The target is thioredoxin from Eubacteriales.

Target sequence: MSAITITEENFTQKTKGSIPLLVDFWAPWCGYCRAIAPAVEQLAQDYESRIIVGKINIDEQMKIAEKYQIMTIPTLILFKDGNASQPLVAPKNRSQIETWLKEQGVQLD

Starting nanobody, numbered sequentially along its chain: QVQLVESGGALVQPGGSLRLSCAASGFAVRNYAMRWYRQAPGKEREWVAGMDPRDLFASYEDSVKGRFTISRDDARNTVYLQMNSLKPEDTAVYYCNVLMRRNYWGQGTQVTVSS

This is the structural model for those sequences.
Amino acid sequence: MSAITITEENFTQKTKGSIPLLVDFWAPWCGYCRAIAPAVEQLAQDYESRIIVGKINIDEQMKIAEKYQIMTIPTLILFKDGNASQPLVAPKNRSQIETWLKEQGVQLD
Amino acid sequence: QVQLVESGGALVQPGGSLRLSCAASGFAVRNYAMRWYRQAPGKEREWVAGMDPRDLFASYEDSVKGRFTISRDDARNTVYLQMNSLKPEDTAVYYCNVLMRRNYWGQGTQVTVSS
């Protein structure tokens, strides 16, 4: 399952699902965002039964970015049962994301 | 207190050039992504350009690529938008923006491209 696009229109619905939603906050000008994007996409495919992966373009979804005080990108937030995790700011690779997901209580096995 | 003040907007003929300035106070521009947006009459505000503070990588909306350049002067705490080969469709109010805990906007500067 590929990462899905999250907007103000679908944000509430997608954060309330029974499967945790991993959100990648990004922007077109962000080199680090492009560098981590393959890892984020691979996670969406490899863990499709465990998480849903969503992407939010902070330049287009400014109200959501303000709500979660996104100041550095890429930033990941996990939504479980409607609750936002603490952010993972500027992850460098897939392994850091996986370690952090386990810390948030996501079963990856 | 975060403030952004744009200047440099003017009336120019097609093919002309302008440089917009965004003087920032209350934060250092080198630490945050600075963006330019524009709003034409009767249109929604649209993204024009942005710069990653970490590696100075810049990105542009397709219609301005090759004509507009975003740049930053850390000593003056100022961001610029150099606009070359201006077209009538570039007519808009141009806004400087930074996202910190919220979006902060300048008052805007009017650019009018008319023969």
């Amino acid at each position: 399952m590929s990462a899905i696009t999250i907007t103000e229109e679908n944000f509430t619905q997608k954060t309330k699902g029974s499967i945790p939603l991993l959100v990648d906050f990004w922007a077109p000008w962000c080199g680090y965002c492009r560098a981590i994007a393959p890892a984020v996409e691979q996670l969406a495919q490899d863990y499709e039964s465990r998480i849903i992966v969503g992407k939010i373009n902070i330049d287009e979804q400014m109200k959501i970015a303000e709500k979660y005080q996104i100041m550095t990108i890429p930033t990941l937030i996990l939504f479980k049962d409607g609750n936002a995790s603490q952010p993972l700011v500027a992850p460098k690779n897939r392994s850091q994301i996986e370690t952090w997901l386990k810390e948030q209580g996501v079963q990856l096995d | 207190q975060v403030q952004l003040v744009e200047s440099g907007g003017a009336l120019v003929q097609p093919g002309g050039s302008l440089r917009l300035s965004c003087a920032a106070s209350g934060f250092a521009v080198r630490n945050y992504a600075m963006r330019w947006y524009r709003q034409a009459p009767g249109k929604e505000r649209e993204w024009v350009a942005g710069m990653d503070p970490r590696d100075l990588f810049a990105s542009y909306e397709d219609s301005v690529k090759g004509r507009f350049t975003i740049s930053r002067d850390d000593a003056r705490n100022t961001v610029y938008l150099q606009m070359n080969s201006l077209k009538p469709e570039d007519t808009a109010v141009y806004y400087c923006n930074v996202l910190m805990r919220r979006n902060y906007w300048g008052q805007g500067t009017q650019v009018t491209v008319s023969s």

Every structure and every effect on binding described here comes from computation, not from experiment.

## Variant 1: A33Q

Problem: The starting nanobody, the first baseline, has no reliable pose, so its CDR1 residue A33 has no known partner. What does A33Q do?

Solution: The variant comes out behind in the prediction and is dropped. Glutamine adds length and hydrogen-bonding groups, but the pose stays uncertain, so no contact explains the loss.

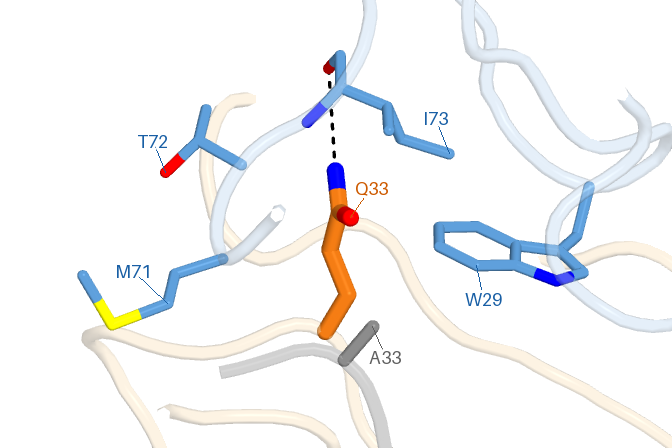
A33Q is shown near target W29, M71, T72 and I73, with the old side chain gray, the new one orange and target residues blue. These views use one predicted model apiece and draw its polar contacts as dashes; the description keeps to bonds found in a majority of the models.

## Variant 2: A33W+R35A+F57I

Problem: Binder A33 and R35 in CDR1 and F57 in CDR2 have no dependable contacts. How does A33W+R35A+F57I fare?

Solution: It is less likely to bind, by the model. Added bulk, a lost charge and a ring swapped for a branched chain arrive together, and without a settled pose none can be blamed. The baseline stays.

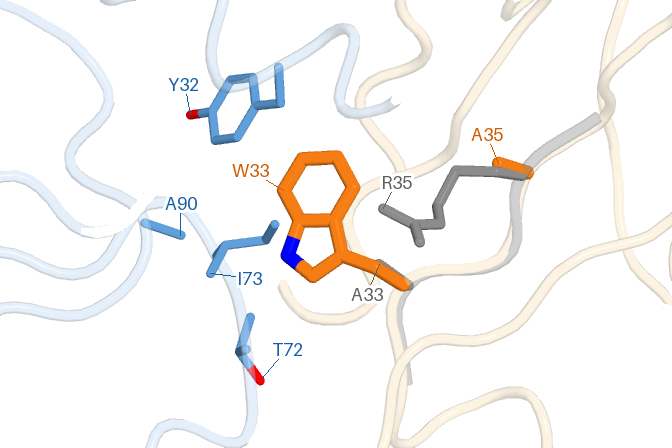
A33W and R35A are shown with target Y32, T72, I73 and A90, the old binder overlaid on the new pose.

## Variant 3: G50D

Problem: Binder G50 in CDR2 has neither a side chain nor an established partner. What follows from G50D?

Solution: The modelled interface deteriorates, and glycine is kept. The position may have little room for a side chain, though the still unresolved pose cannot confirm this.

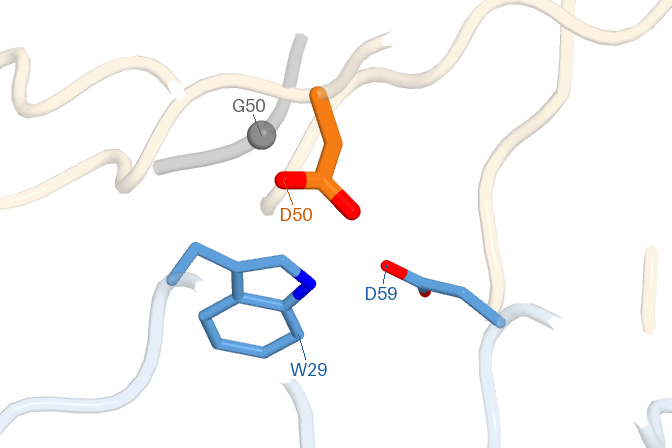
G50D is shown with target W29 and D59.

## Variant 4: R101F

Problem: The contacts of binder R101 in CDR3 are undetermined. Does R101F, trading a positive charge for an aromatic ring, make a difference?

Solution: The prediction is essentially unchanged, and the baseline stands. Neither version docks reliably, so the tie says little about this position.

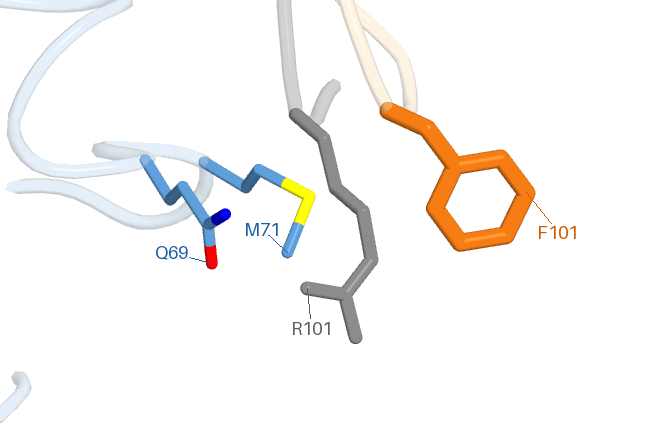
R101F is shown with target Q69 and M71.

## Variant 5: S59F

Problem: Binder S59, a small polar CDR2 residue, cannot yet be placed against the target. What about S59F?

Solution: The variant comes out about level in the prediction and is not adopted. The larger hydrophobic surface brings no definite pose.

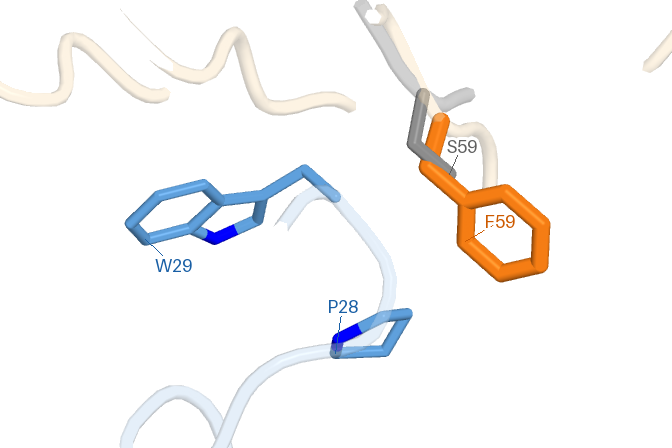
S59F is shown with target P28 and W29.

## Variant 6: R35V+G50M+D55Y

Problem: Binder R35 in CDR1 and G50 and D55 in CDR2 lack assigned partners. How does R35V+G50M+D55Y, which removes two charges and adds hydrophobic surface, compare?

Solution: By the model, it is less likely to bind, so it is discarded. Docking remains ambiguous and offers no explanation, though filling position 50 is also unfavorable in variant 3.

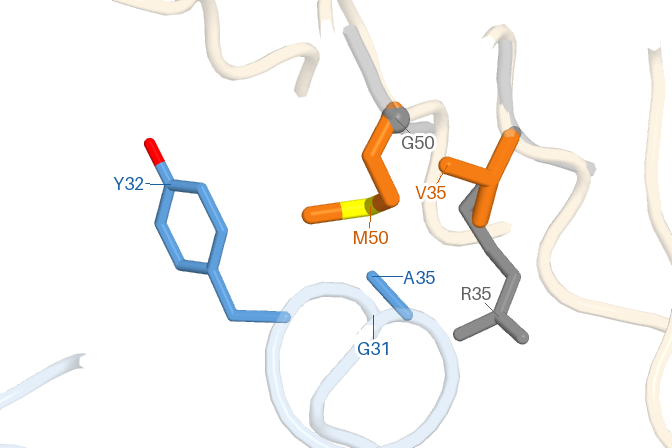
R35V and G50M are shown with target G31, Y32 and A35, the old binder overlaid on the new pose.

## Variant 7: R54Y

Problem: Binder R54 in CDR2 has no trustworthy contacts. What is the effect of R54Y?

Solution: The prediction puts the variant behind, and arginine stays. Its charge or flexible reach may matter, but there is no firm pose to check this against.

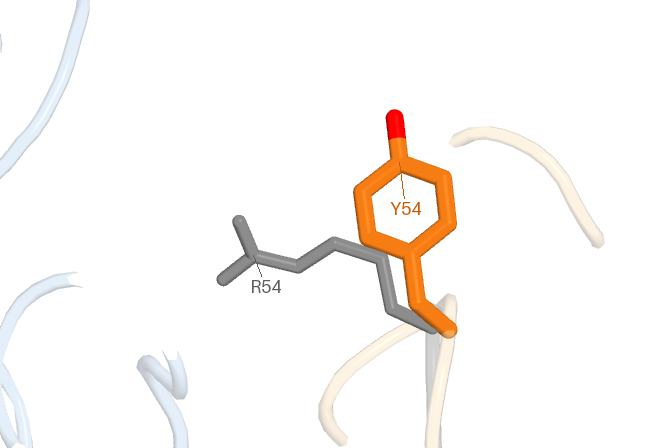
R54Y is shown with the old binder overlaid on the new pose and no target residue close enough to draw.

## Variant 8: F57Q

Problem: Binder F57 is an aromatic CDR2 residue with no defined partner. What happens with F57Q?

Solution: The modelled interface improves, and F57Q enters the baseline. A credible pose emerges, with binder Q57 hydrogen-bonded to target R34. Glutamine's amide oxygen can accept a hydrogen bond from arginine, as phenylalanine cannot, which may help fix the orientation.

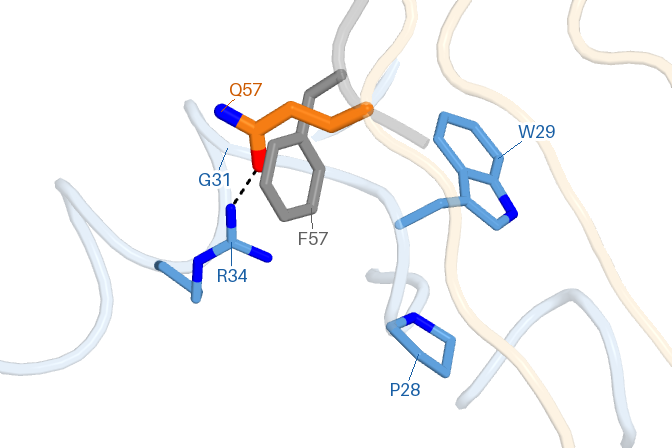
F57Q is shown with target P28, W29, G31 and R34.

## Variant 9: R35K+D52Q+P53V

Problem: Binder R35 forms a salt bridge with target D59, while in CDR2, D52 rests against target W29 and P53 grazes it. Where does R35K+D52Q+P53V land?

Solution: It lands far behind in the prediction and is dropped. The pose becomes unreliable. Lysine keeps the charge but lacks arginine's broad bonding group, glutamine is longer than aspartate, and losing proline may loosen the loop. Any of these could contribute.

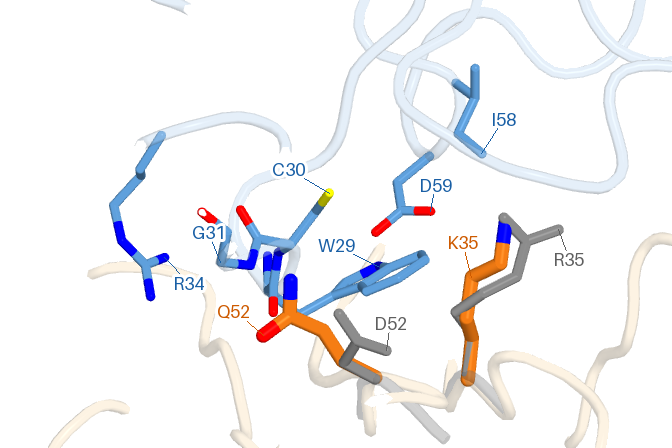
D52Q and R35K are shown with target W29, C30, G31, R34, I58 and D59, the variant overlaid on the earlier pose.

## Variant 10: Y32L+L99W+N103T

Problem: Binder Y32 in CDR1 makes no consistent contact. In CDR3, L99 brushes target I58, A65 and I70, and N103 lies against target M62. What does Y32L+L99W+N103T do?

Solution: The modelled interface deteriorates, leaving the baseline in place. No dependable pose remains. Tryptophan might fit poorly among these neighbors, but its effect cannot be separated from the other two.

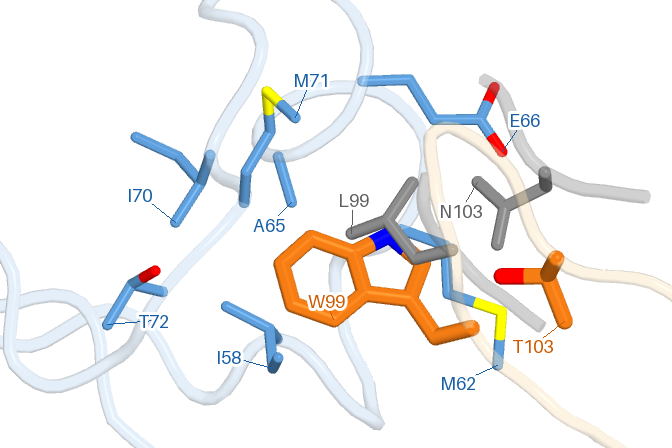
L99W and N103T are shown with target I58, M62, A65, E66, I70, M71 and T72.

## Variant 11: R101D

Problem: Binder R101 makes light contact with target E66, Q69 and M71. How does reversing its charge with R101D play out?

Solution: The variant is less likely to bind, by the model, and is set aside. Its placement becomes uncertain. Aspartate may be repelled by target E66, and it has less chain to lay against M71.

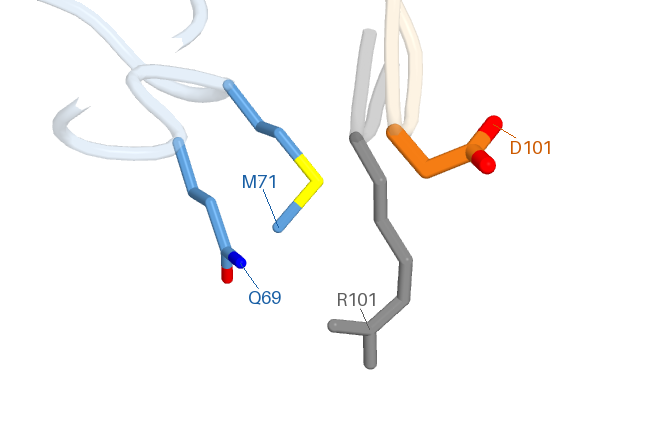
R101D is shown with target Q69 and M71.

## Variant 12: S59D

Problem: Binder S59 sits against target P28 and W29. What comes of S59D?

Solution: The modelled interface improves greatly, and the baseline becomes F57Q+S59D. The new aspartate touches the same two target residues, so its contacts do not explain the gain.

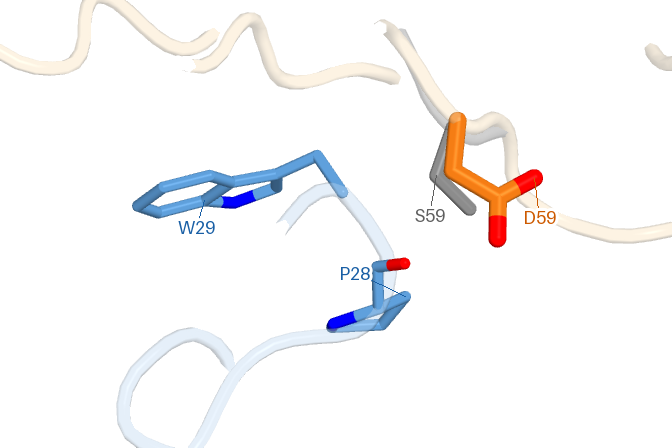
S59D is shown with target P28 and W29.

## Variant 13: L99Y

Problem: Binder L99 now lightly touches target A65, E66 and I70. How does L99Y compare?

Solution: It comes out far behind in the prediction and is not kept. Yet binder Y99 hydrogen-bonds to the backbone of target A65 and I70 and presses against E66 and I70. These contacts do not account for the loss: more contacts need not mean a better design.

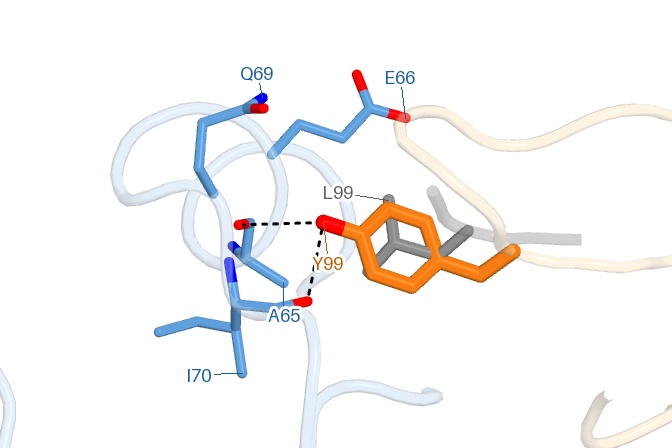
L99Y is shown with target A65, E66, Q69 and I70.

## Variant 14: D59G+L99Y+N103R

Problem: Binder D59 rests on target P28 and W29, and L99 skims target A65, E66 and I70. Binder N103 lies against target M62 and hydrogen-bonds to E66. What does D59G+L99Y+N103R bring?

Solution: The variant is much more likely to bind, by the model, and all three changes join the baseline. Binder R103 forms a salt bridge with target D59, hydrogen-bonds to the I58 backbone, and lies against target D59 and M62. Binder Y99 bonds to the target A65 backbone and leans on E66, while G59 only brushes target P28 and W29. Elsewhere, binder R35 gains packing against target W29 and D59, and binder W47 loses a hydrogen bond to that aspartate.

Since L99Y alone is predicted to hurt, the gain seems to need one or both of the other changes. Arginine pairing with the target's aspartate is a plausible contributor, but no variant isolates it.

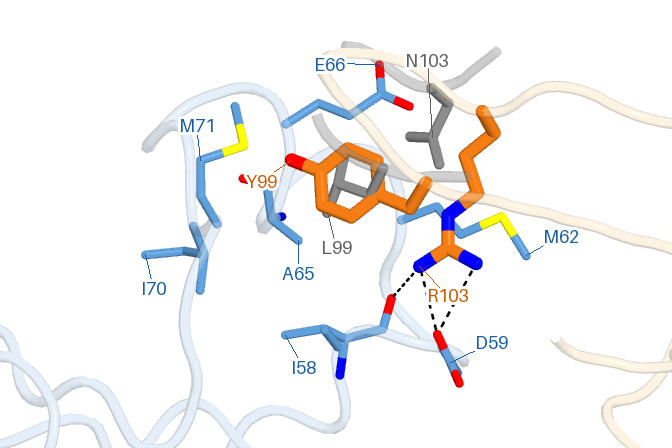
N103R and L99Y are shown with target I58, D59, M62, A65, E66, I70 and M71.

## Variant 15: G50R

Problem: Binder G50 just reaches target W29. What is the result of G50R?

Solution: The modelled interface deteriorates sharply, so glycine remains. The pose is no longer well defined. Arginine probably crowds the space beside target W29, consistent with the predicted losses when aspartate or methionine occupies this position.

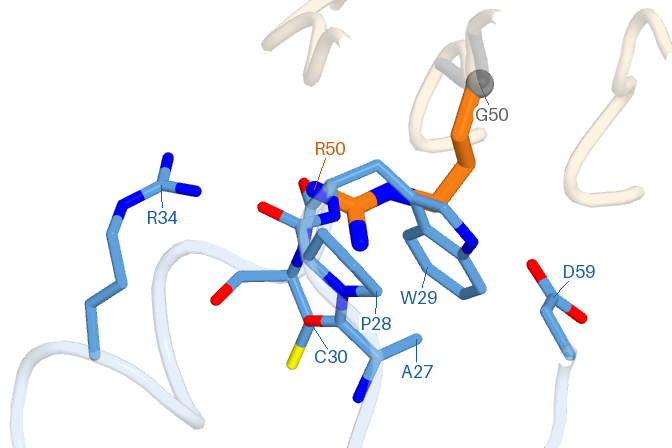
G50R is shown with target A27, P28, W29, C30, R34 and D59, the variant overlaid on the earlier pose.

## Variant 16: A33S+D55N+Y99F

Problem: Binder A33 sits against target W29, and D55 grazes target G31 and Y32. Binder Y99 bonds to the target A65 backbone and contacts E66. How does A33S+D55N+Y99F fare?

Solution: The prediction places it behind, and the baseline holds. Binder S33 still meets target W29, while N55 brushes only target Y32. Binder F99 lies against target A65, E66 and M71 but, lacking a hydroxyl, loses the hydrogen bond. Binder R101 gains a backbone hydrogen bond with target Q69, and R103 stops packing against target D59. The missing hydroxyl may matter in this setting, though the other changes could share responsibility.

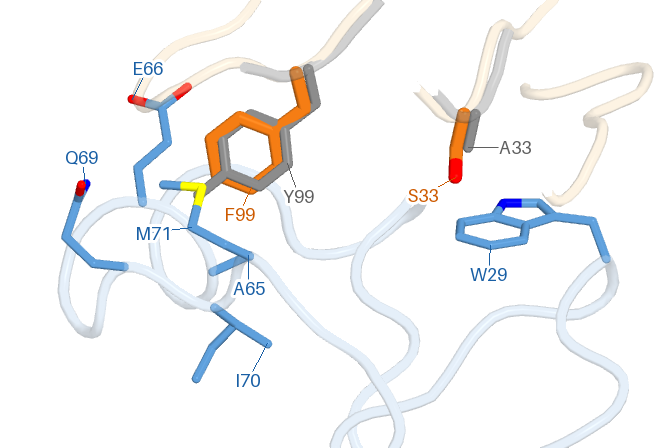
Y99F and A33S are shown with target W29, A65, E66, Q69, I70 and M71.

## Variant 17: G50T+A58S+G59L

Problem: Binder G50, A58 and G59 in CDR2 all lightly touch target W29, with A58 also near target R34 and G59 near P28. What does enlarging them through G50T+A58S+G59L do?

Solution: By the model, binding becomes much less likely, and the variant is dropped. No clear pose survives. Extra bulk may keep this stretch from approaching target W29, although no single change can be blamed.

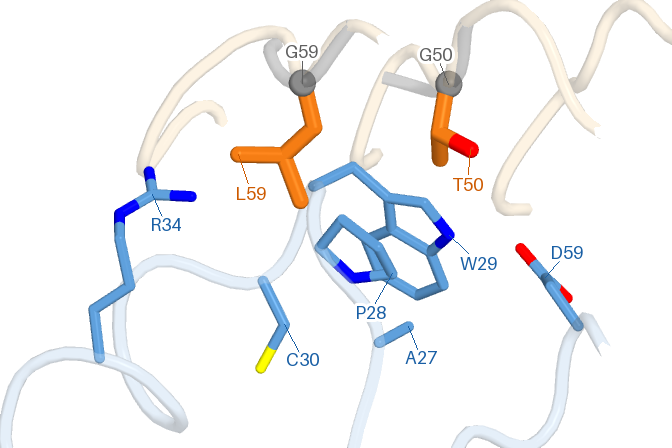
G59L and G50T are shown with target A27, P28, W29, C30, R34 and D59, the variant overlaid on the earlier pose.

## Variant 18: D52I

Problem: Binder D52 lies against target W29. How does D52I, placing a hydrophobic side chain by that ring, turn out?

Solution: It falls far behind in the prediction, and aspartate stays. The pose turns uncertain. A short carboxylate may fit this spot or support the CDR2 loop in a way isoleucine cannot, which also agrees with the result for glutamine in variant 9.

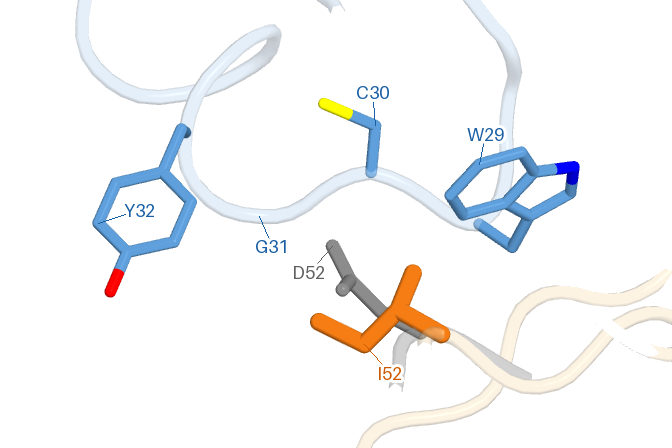
D52I is shown with target W29, C30, G31 and Y32, the variant overlaid on the earlier pose.

## Variant 19: G50L+G59F+R101F

Problem: Binder G50 skims target W29, G59 skims target P28 and W29, and R101 rests on target M71. What happens with G50L+G59F+R101F?

Solution: The modelled interface deteriorates badly, and the baseline is retained. The variant has no reliable placement. Crowding at position 50 is again a suspect. Phenylalanine at 59 or 101 makes little predicted difference in the starting design, but that design has no settled pose to lose.

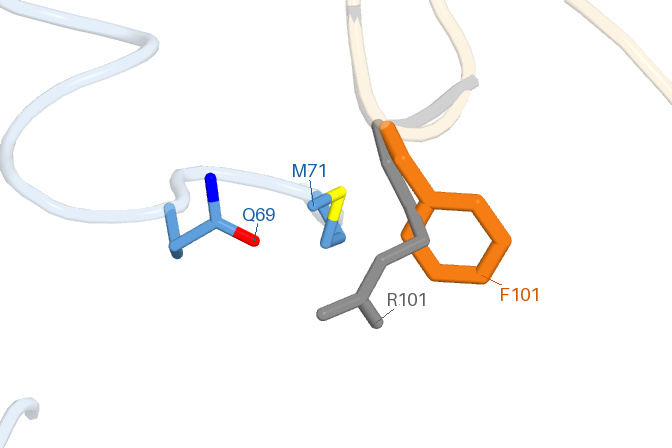
R101F is shown with target Q69 and M71, the variant overlaid on the earlier pose.

## The resulting design

The best design is variant 14, which is F57Q+S59G+L99Y+N103R relative to the start. It comes out far ahead of the start in the prediction, with a confidently modelled interface.

Final sequence: QVQLVESGGALVQPGGSLRLSCAASGFAVRNYAMRWYRQAPGKEREWVAGMDPRDLQAGYEDSVKGRFTISRDDARNTVYLQMNSLKPEDTAVYYCNVYMRRRYWGQGTQVTVSS

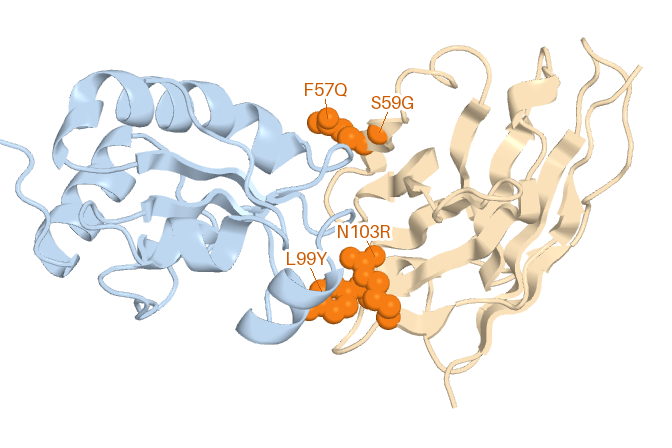
The whole final complex is shown with the target pale blue, the binder pale orange and side chains that differ from the start as orange spheres.

## What the predictions favor

The predictions favor a close fit around target W29, supplied by binder A33, R35, D52 and framework W47. Small residues suit its surroundings: alanine at 33, aspartate at 52 and especially glycine at 50, where every replacement tried belongs to a variant that falls behind. At binder position 59, aspartate and glycine each appear in a large predicted gain.

Target D59 is the charged anchor, forming salt bridges with binder R35 and R103, while framework Y37 hydrogen-bonds to its backbone. Nearby, target M62 is covered by binder Y37, R103 and W105.

Around these, the model favors polar side chains with reach: binder Q57 bonding to target R34, R54 lying on target Y32 and bonding to the I73 backbone, and R101 resting on target M71. Binder Y99 bonds to the target A65 backbone, but is favored only in the company of G59 and R103.

The predictions argue against filling binder position 50, replacing binder D52 with a hydrophobic residue, putting a negative charge at 101 near target E66, and adding bulk merely to gain contacts.